A minibinder against a tRNA methyltransferase

The starting design was a 73-residue minibinder that laid its second and third helices against its target, the tRNA (guanine-N(7)-)-methyltransferase from Ignavibacteria.

Target sequence: MPRRKLKKLLEVRTFENVFDAKAENVEEELRRYLNNTERVALELGCGQADYSINLALLRPDKYFIGIDRKAARIWNASKNAEASGVKNAAFLISYIERLDEIFKTMKAEEIWITFPDPYPRRGSMKKRLTHPRFLEVYKKITAPGAIINLKTDDETLYEYTLSVIEEEKLKLIKAAGDLYAEENLSEEEKIRTKYEKMHLAEGKKIKLLRFSLD

Starting binder: QSIFEILENLARHLPPADQELARAIIREYRDRFDRNPGGGSEEDEEDLEDLEELLAAIVQYLYNDDDDDDDDQ

The two are predicted to dock like this:
């Protein structure tokens, strides 16, 4: 696929459903695109947005914002949403650490963290998206009672997140060390991305943690 | 020579529409840097990473068109 990376980087910010954290009025433009809805959910580290697009198809009454640092991934996300006919999704090029600088008035009711990099070494613990420093960002950008969902195949990240929930005295709603062994899965929990299908084929167990910040 | 000067010099060899988009991106990052010249912050490091990615993509386009990596796998 020669020369496609440059084209993606150059054109991605021209897409109507793509927003860049570095733009001065990004929150206002994003709210306008979302028709000023209050029914917003975020996917952190969305990649090509398979999860966000499927969530948007399942819940046409909500808007989903897929967030990723890499502009080329967001290019793919936007194209996938267009190909799927999804109209209730938007994509934000941003570091997760900066989200409280972006969402000053918008408050998400739900966050999905799907298959994030687990950062298994102790020296990179602060990069884990469920580390307390990130939870402080999430508190600022979510509505009261907001739900945080972690879906992962990594045991270290799963156990770490459980320990953070306990230490921070957060409300644990669901803990499934083997999600697909559970009997009463929601449609959102059943979403299987390309990434997830690969890991299931390798015999890995998919894990879910659901908790509230208050 | 600054990364902005390198990028601007390389961008002028792109097709006109691509050149216009590249220059707009480069200008935006330069303006951000100029507004906070003594930052040395995580934001500056993040912006530099973006600029280095853009630089690599332009170089690949101009000089290595048969050997592109596909990073969206």

Binder residues L14, L21, I25, A57, I58 and Y61 gathered around the target's L6 and L10, on a helix near its N-terminus. Acidic binder residues formed salt bridges with target R3, K5 and K7 on that helix, and with target K22 and R98 beyond it. All structures and outcomes here are a model's plausible estimates, not measurements. Each candidate carried binder mutations and was compared with the reference, the best design up to that point.

The first candidate combined E46K, A57F, D65E and D72N. Binder E46 had touched target Y95 and R98, A57 lay against target L6, D65 paired with target R3, and D72 had no lasting partner. Binding was predicted to be far worse, and the model could not place the binder reliably. Charge reversal beside target R98 or crowding at target L6 might have contributed, but no single mutation could be blamed.

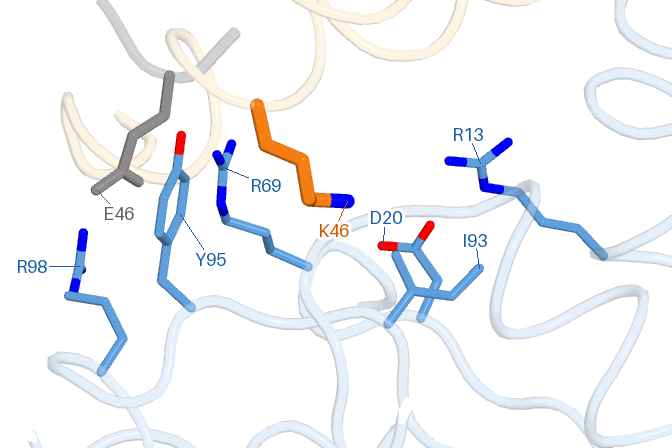
E46K with target R13, D20, R69, I93, Y95 and R98, showing the old side chain in gray, the new one in orange and target residues in blue. Throughout, dashed lines are the polar contacts of just the one model drawn; the text goes by what most predictions agree on, which may be fewer bonds.

Y29F removed the hydroxyl from a second-helix tyrosine that rested on target K22. By the model, this candidate was far less likely to bind. No dependable binding arrangement emerged, which hinted at a role for the hydroxyl, although the contacts did not reveal one.

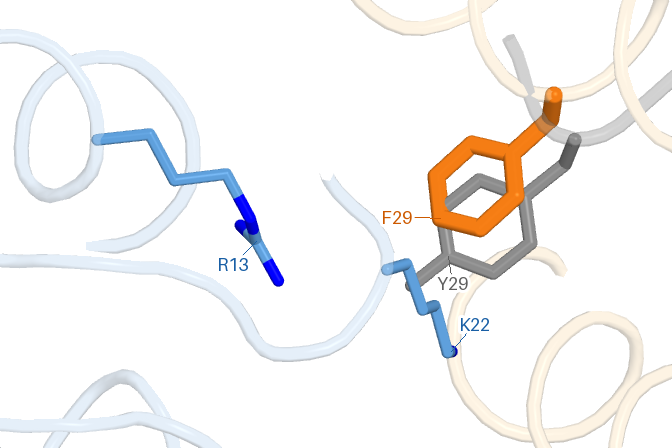
Y29F with target R13 and K22.

L54G removed a third-helix side chain that only grazed target L6, L9 and L10. The mutation was predicted to be very harmful, leaving the binder's position uncertain. Glycine may have loosened the helix and left a cavity.

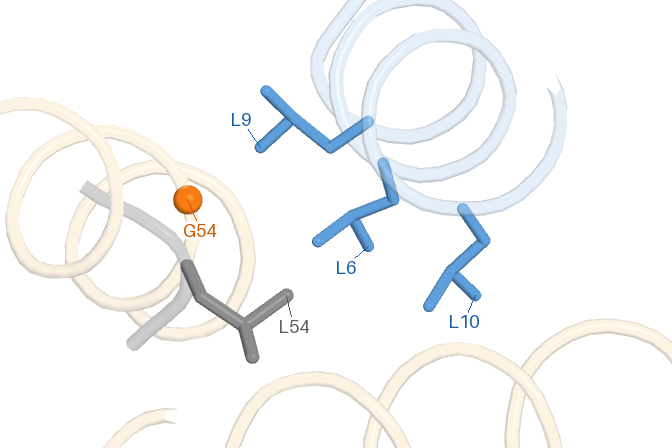
L54G with target L6, L9 and L10.

L54V put a shorter, branched side chain beside the same target leucines. This candidate was also predicted to bind far worse and found no convincing fit. Valine is hydrophobic, so leucine's reach or its greater comfort in a helix probably mattered too.

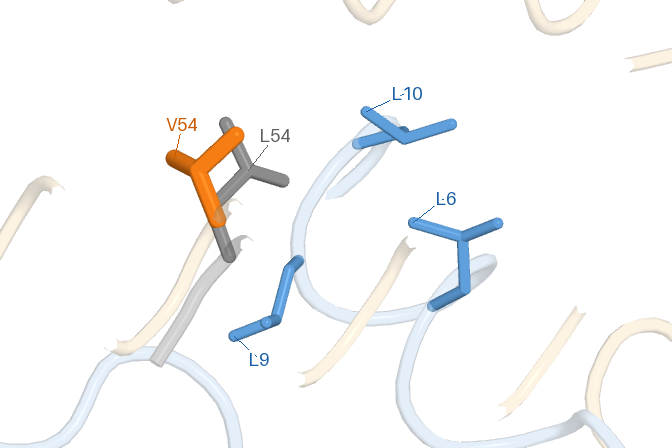
L54V laid onto the earlier design's pose, with target L6, L9 and L10.

E43L replaced a loop glutamate that touched target R98 but also sat near the negatively charged target E101. The candidate was predicted to bind better and became the reference. L43 made no persistent target contact, while binder D44 replaced binder D50 in a salt bridge with target K22. Relief of charge repulsion was a plausible reason for the gain.

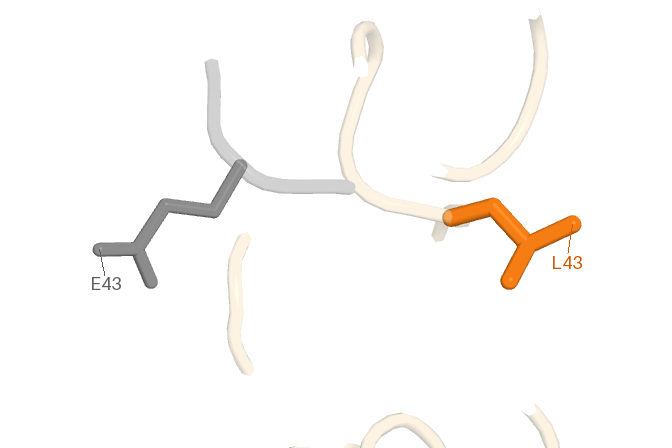
E43L with the old binder laid onto the new pose and no target residue close enough to draw.

The next candidate carried L14N, D18E, E49D and I58A. Binder L14 and I58 had contacted target L6, D18 met target K7 and L10, and E49 had a salt bridge to target R69 and a hydrogen bond to target Y95. Together the mutations were predicted to be very harmful, and no trustworthy complex resulted. Less hydrophobic cover for target L6 was one possible cause, inseparable here from the altered reach of the acids.

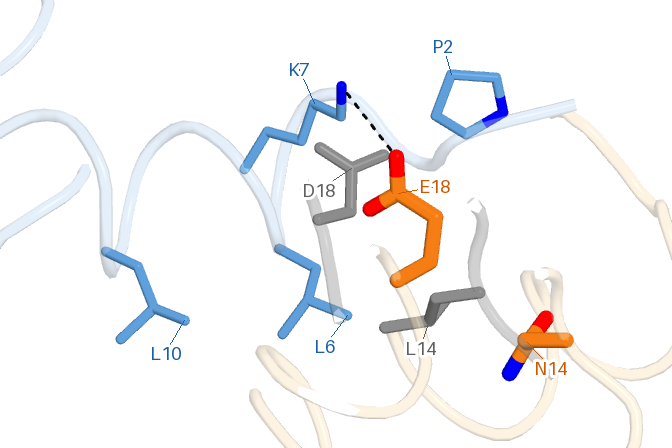
D18E and L14N with target P2, L6, K7 and L10.

Y29F was then tried in the reference carrying E43L, where the tyrosine only brushed target R13. The candidate was predicted to bind worse, and F29 held no regular target contact. The model thus preferred tyrosine in both backgrounds, perhaps because its polar tip suited these charged surroundings.

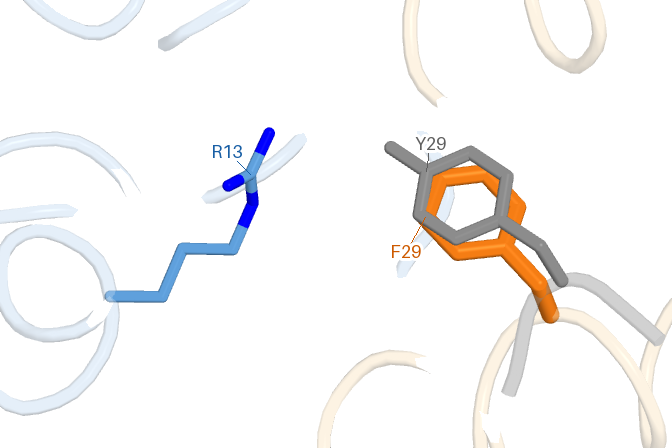
Y29F with target R13.

L54A trimmed the leucine bordering target L6, L9 and L10 to a methyl side chain. The model made binding far less likely and could not settle on a placement. Since alanine favors helices, lost bulk best fitted all three substitutions: L54 probably supported the binder's own packing just beneath the interface.

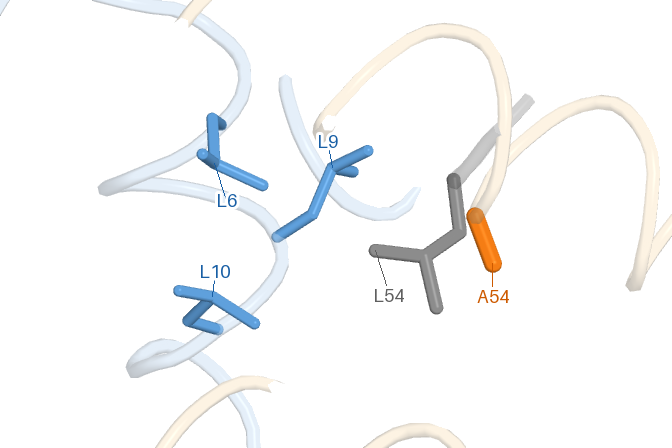
L54A laid onto the earlier design's pose, with target L6, L9 and L10.

D50E lengthened a third-helix acid that paired with target R69. Despite the unchanged charge, it was predicted to bind far worse. E50 paired with target K22 instead, binder D44 gained a salt bridge to target R98, and binder Q73 made a backbone hydrogen bond to target Q48. The extra length may have disturbed the charge network, but these contacts did not explain so large a loss.

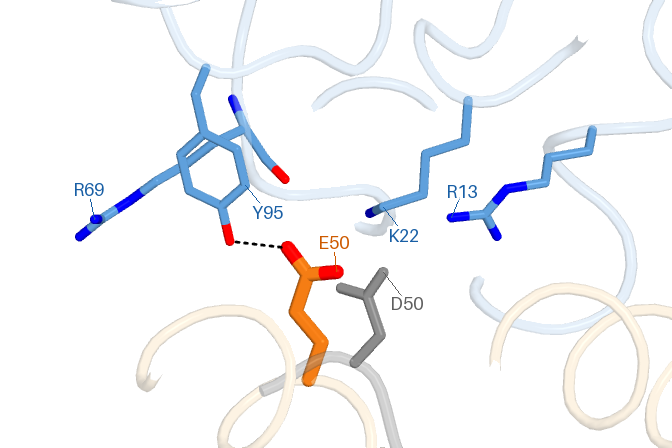
D50E with target R13, K22, R69 and Y95.

E28M changed a second-helix glutamate that had no consistent target partner. It was predicted to be helpful and joined E43L in the reference. M28 settled against target D20, K22 and A23, binder Y29 returned to target K22, and binder R35 paired with target E24. A flexible, uncharged side chain probably fitted beside target D20 better than another acid. The gain came although binder E46 approached the like-charged target E97, and binder D18, D44 and D50 lost their respective salt bridges to target K7, K22 and R69.

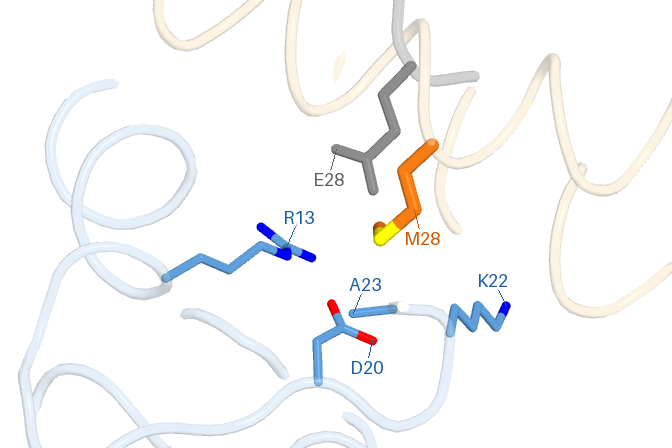
E28M with target R13, D20, K22 and A23.

L21K placed a charge where a second-helix leucine lay against target L10. The candidate was less likely to bind, by the model. K21 still touched target L10, but lysine was presumably a poorer partner for it, because shielding a charge from water is costly.

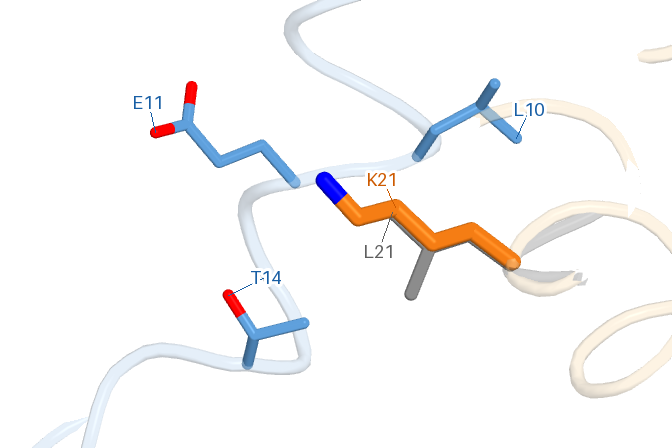
L21K with target L10, E11 and T14.

D68P altered a residue in the binder's acidic tail that skimmed target P2. It was predicted to be harmless but no improvement, so the reference stayed. P68 had no stable target contact, while binder L21 and R35 gained packing against target E11 and E24, respectively. This part of the tail was probably loose enough to accept proline.

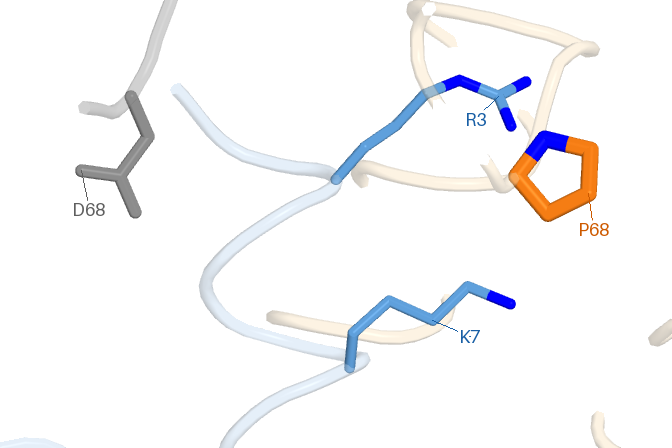
D68P with target R3 and K7, the old binder laid onto the new pose.

E46Y replaced the third-helix glutamate that rested on target Y95, paired with target R98 and lay near target E97. Predicted binding was about the same, and the mutation was not kept. Y46 packed against target Y95 and R98, with a backbone hydrogen bond to the former and another hydrogen bond to target E97. Binder R35 and D47 lost their salt bridges to target E24 and K22, and binder R32 traded one like-charged neighbor, target K22, for another, target R98. Gains and losses may have cancelled.

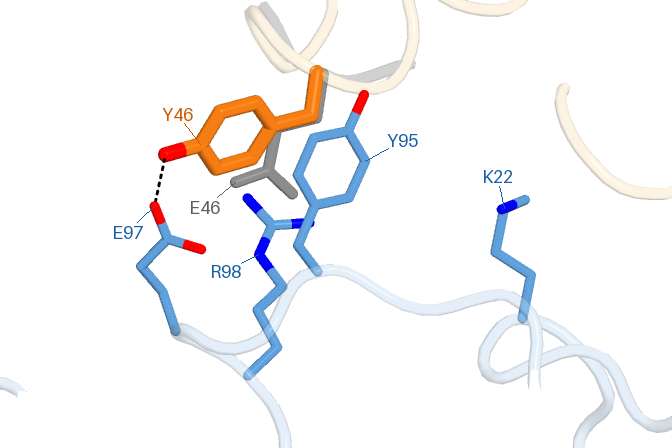
E46Y with target K22, Y95, E97 and R98.

Another candidate combined D18Y, D67N, D70S and Q73E. Binder D18, in the second helix, had touched target L10, while the three tail residues lacked regular partners. The candidate was predicted to bind better, and all four mutations entered the reference. Y18 spread across target L6, K7 and L10, N67 met target P2, and S70 and E73 remained unengaged. Broader cover of the target leucines by an aromatic ring was a plausible reason, but D18Y was never tested alone.

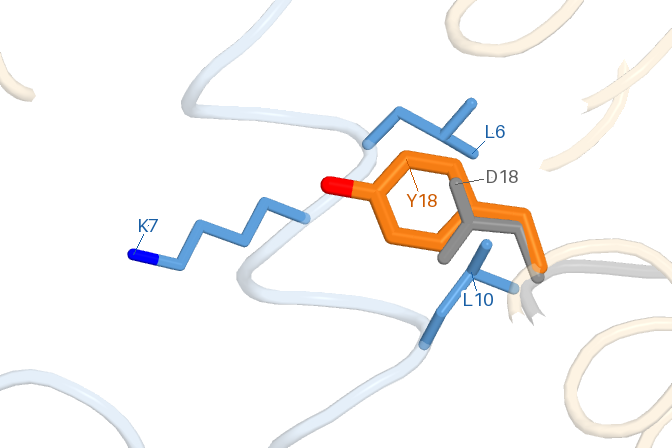
D18Y with target L6, K7 and L10.

L21K was tried in this new reference, where the leucine still contacted target L10. Again it was predicted to be harmful. K21 kept the contact, supporting the inference that this spot called for a nonpolar side chain.

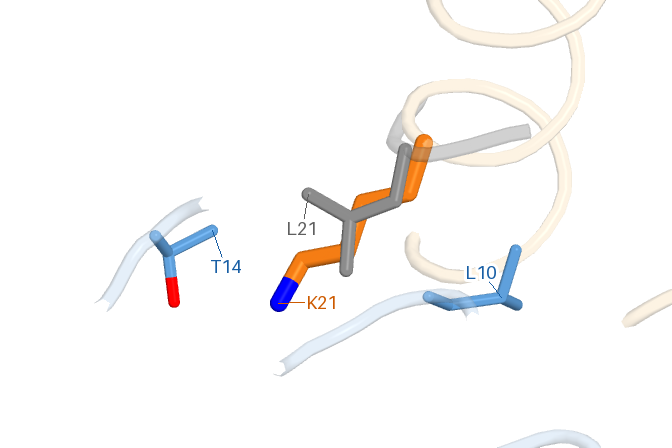
L21K with target L10 and T14.

N64A shortened a loop residue in glancing contact with target P2. The candidate was about as likely to bind, by the model, and was not adopted. A64 just brushed target R3, suggesting that this position contributed little.

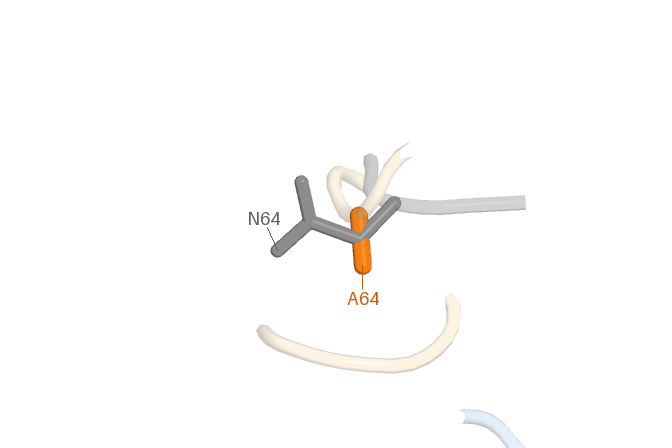
N64A, with no target residue close enough to draw.

The best design overall carried D18Y, E28M, E43L, D67N, D70S and Q73E. It was predicted to bind far better than the start, and the model was confident of its interface.

Final binder: QSIFEILENLARHLPPAYQELARAIIRMYRDRFDRNPGGGSELDEEDLEDLEELLAAIVQYLYNDDNDDSDDE

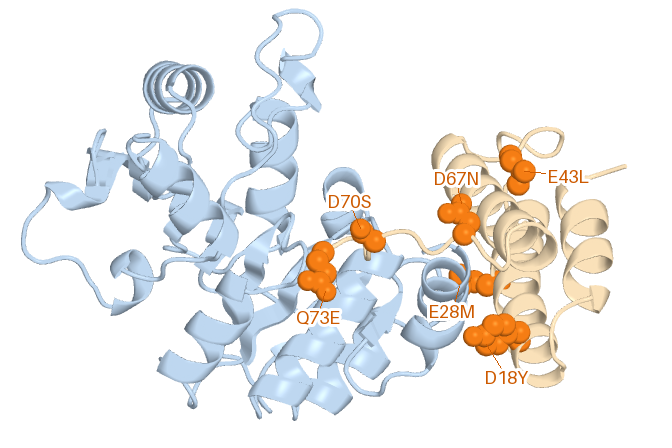
The whole final complex, with the target in pale blue, the binder in pale orange and side chains that differ from the start as orange spheres.

The predictions favored a binder that covered target L6 and L10 with nonpolar or aromatic side chains, here L14, Y18, L21, I25, A57, I58 and Y61, with leucine retained at binder position 54. Around target K22 they favored methionine over glutamate at binder position 28, and tyrosine over phenylalanine at 29. Complementary charges completed the modelled interface, though most were not tested singly: binder R35 with target E24, binder D47 and D50 with target K22, binder E49 with target R69, binder E53 with target K5, and binder D71 with target K8. Binder position 46 accepted glutamate or tyrosine against target Y95 and R98, and positions 64 and 68 tolerated the changes tried. By the model, the things to avoid in the binder were a smaller residue at 54, lysine at 21, a longer acid at 50, and acids at 28 and 43, near the target's own D20 and E101.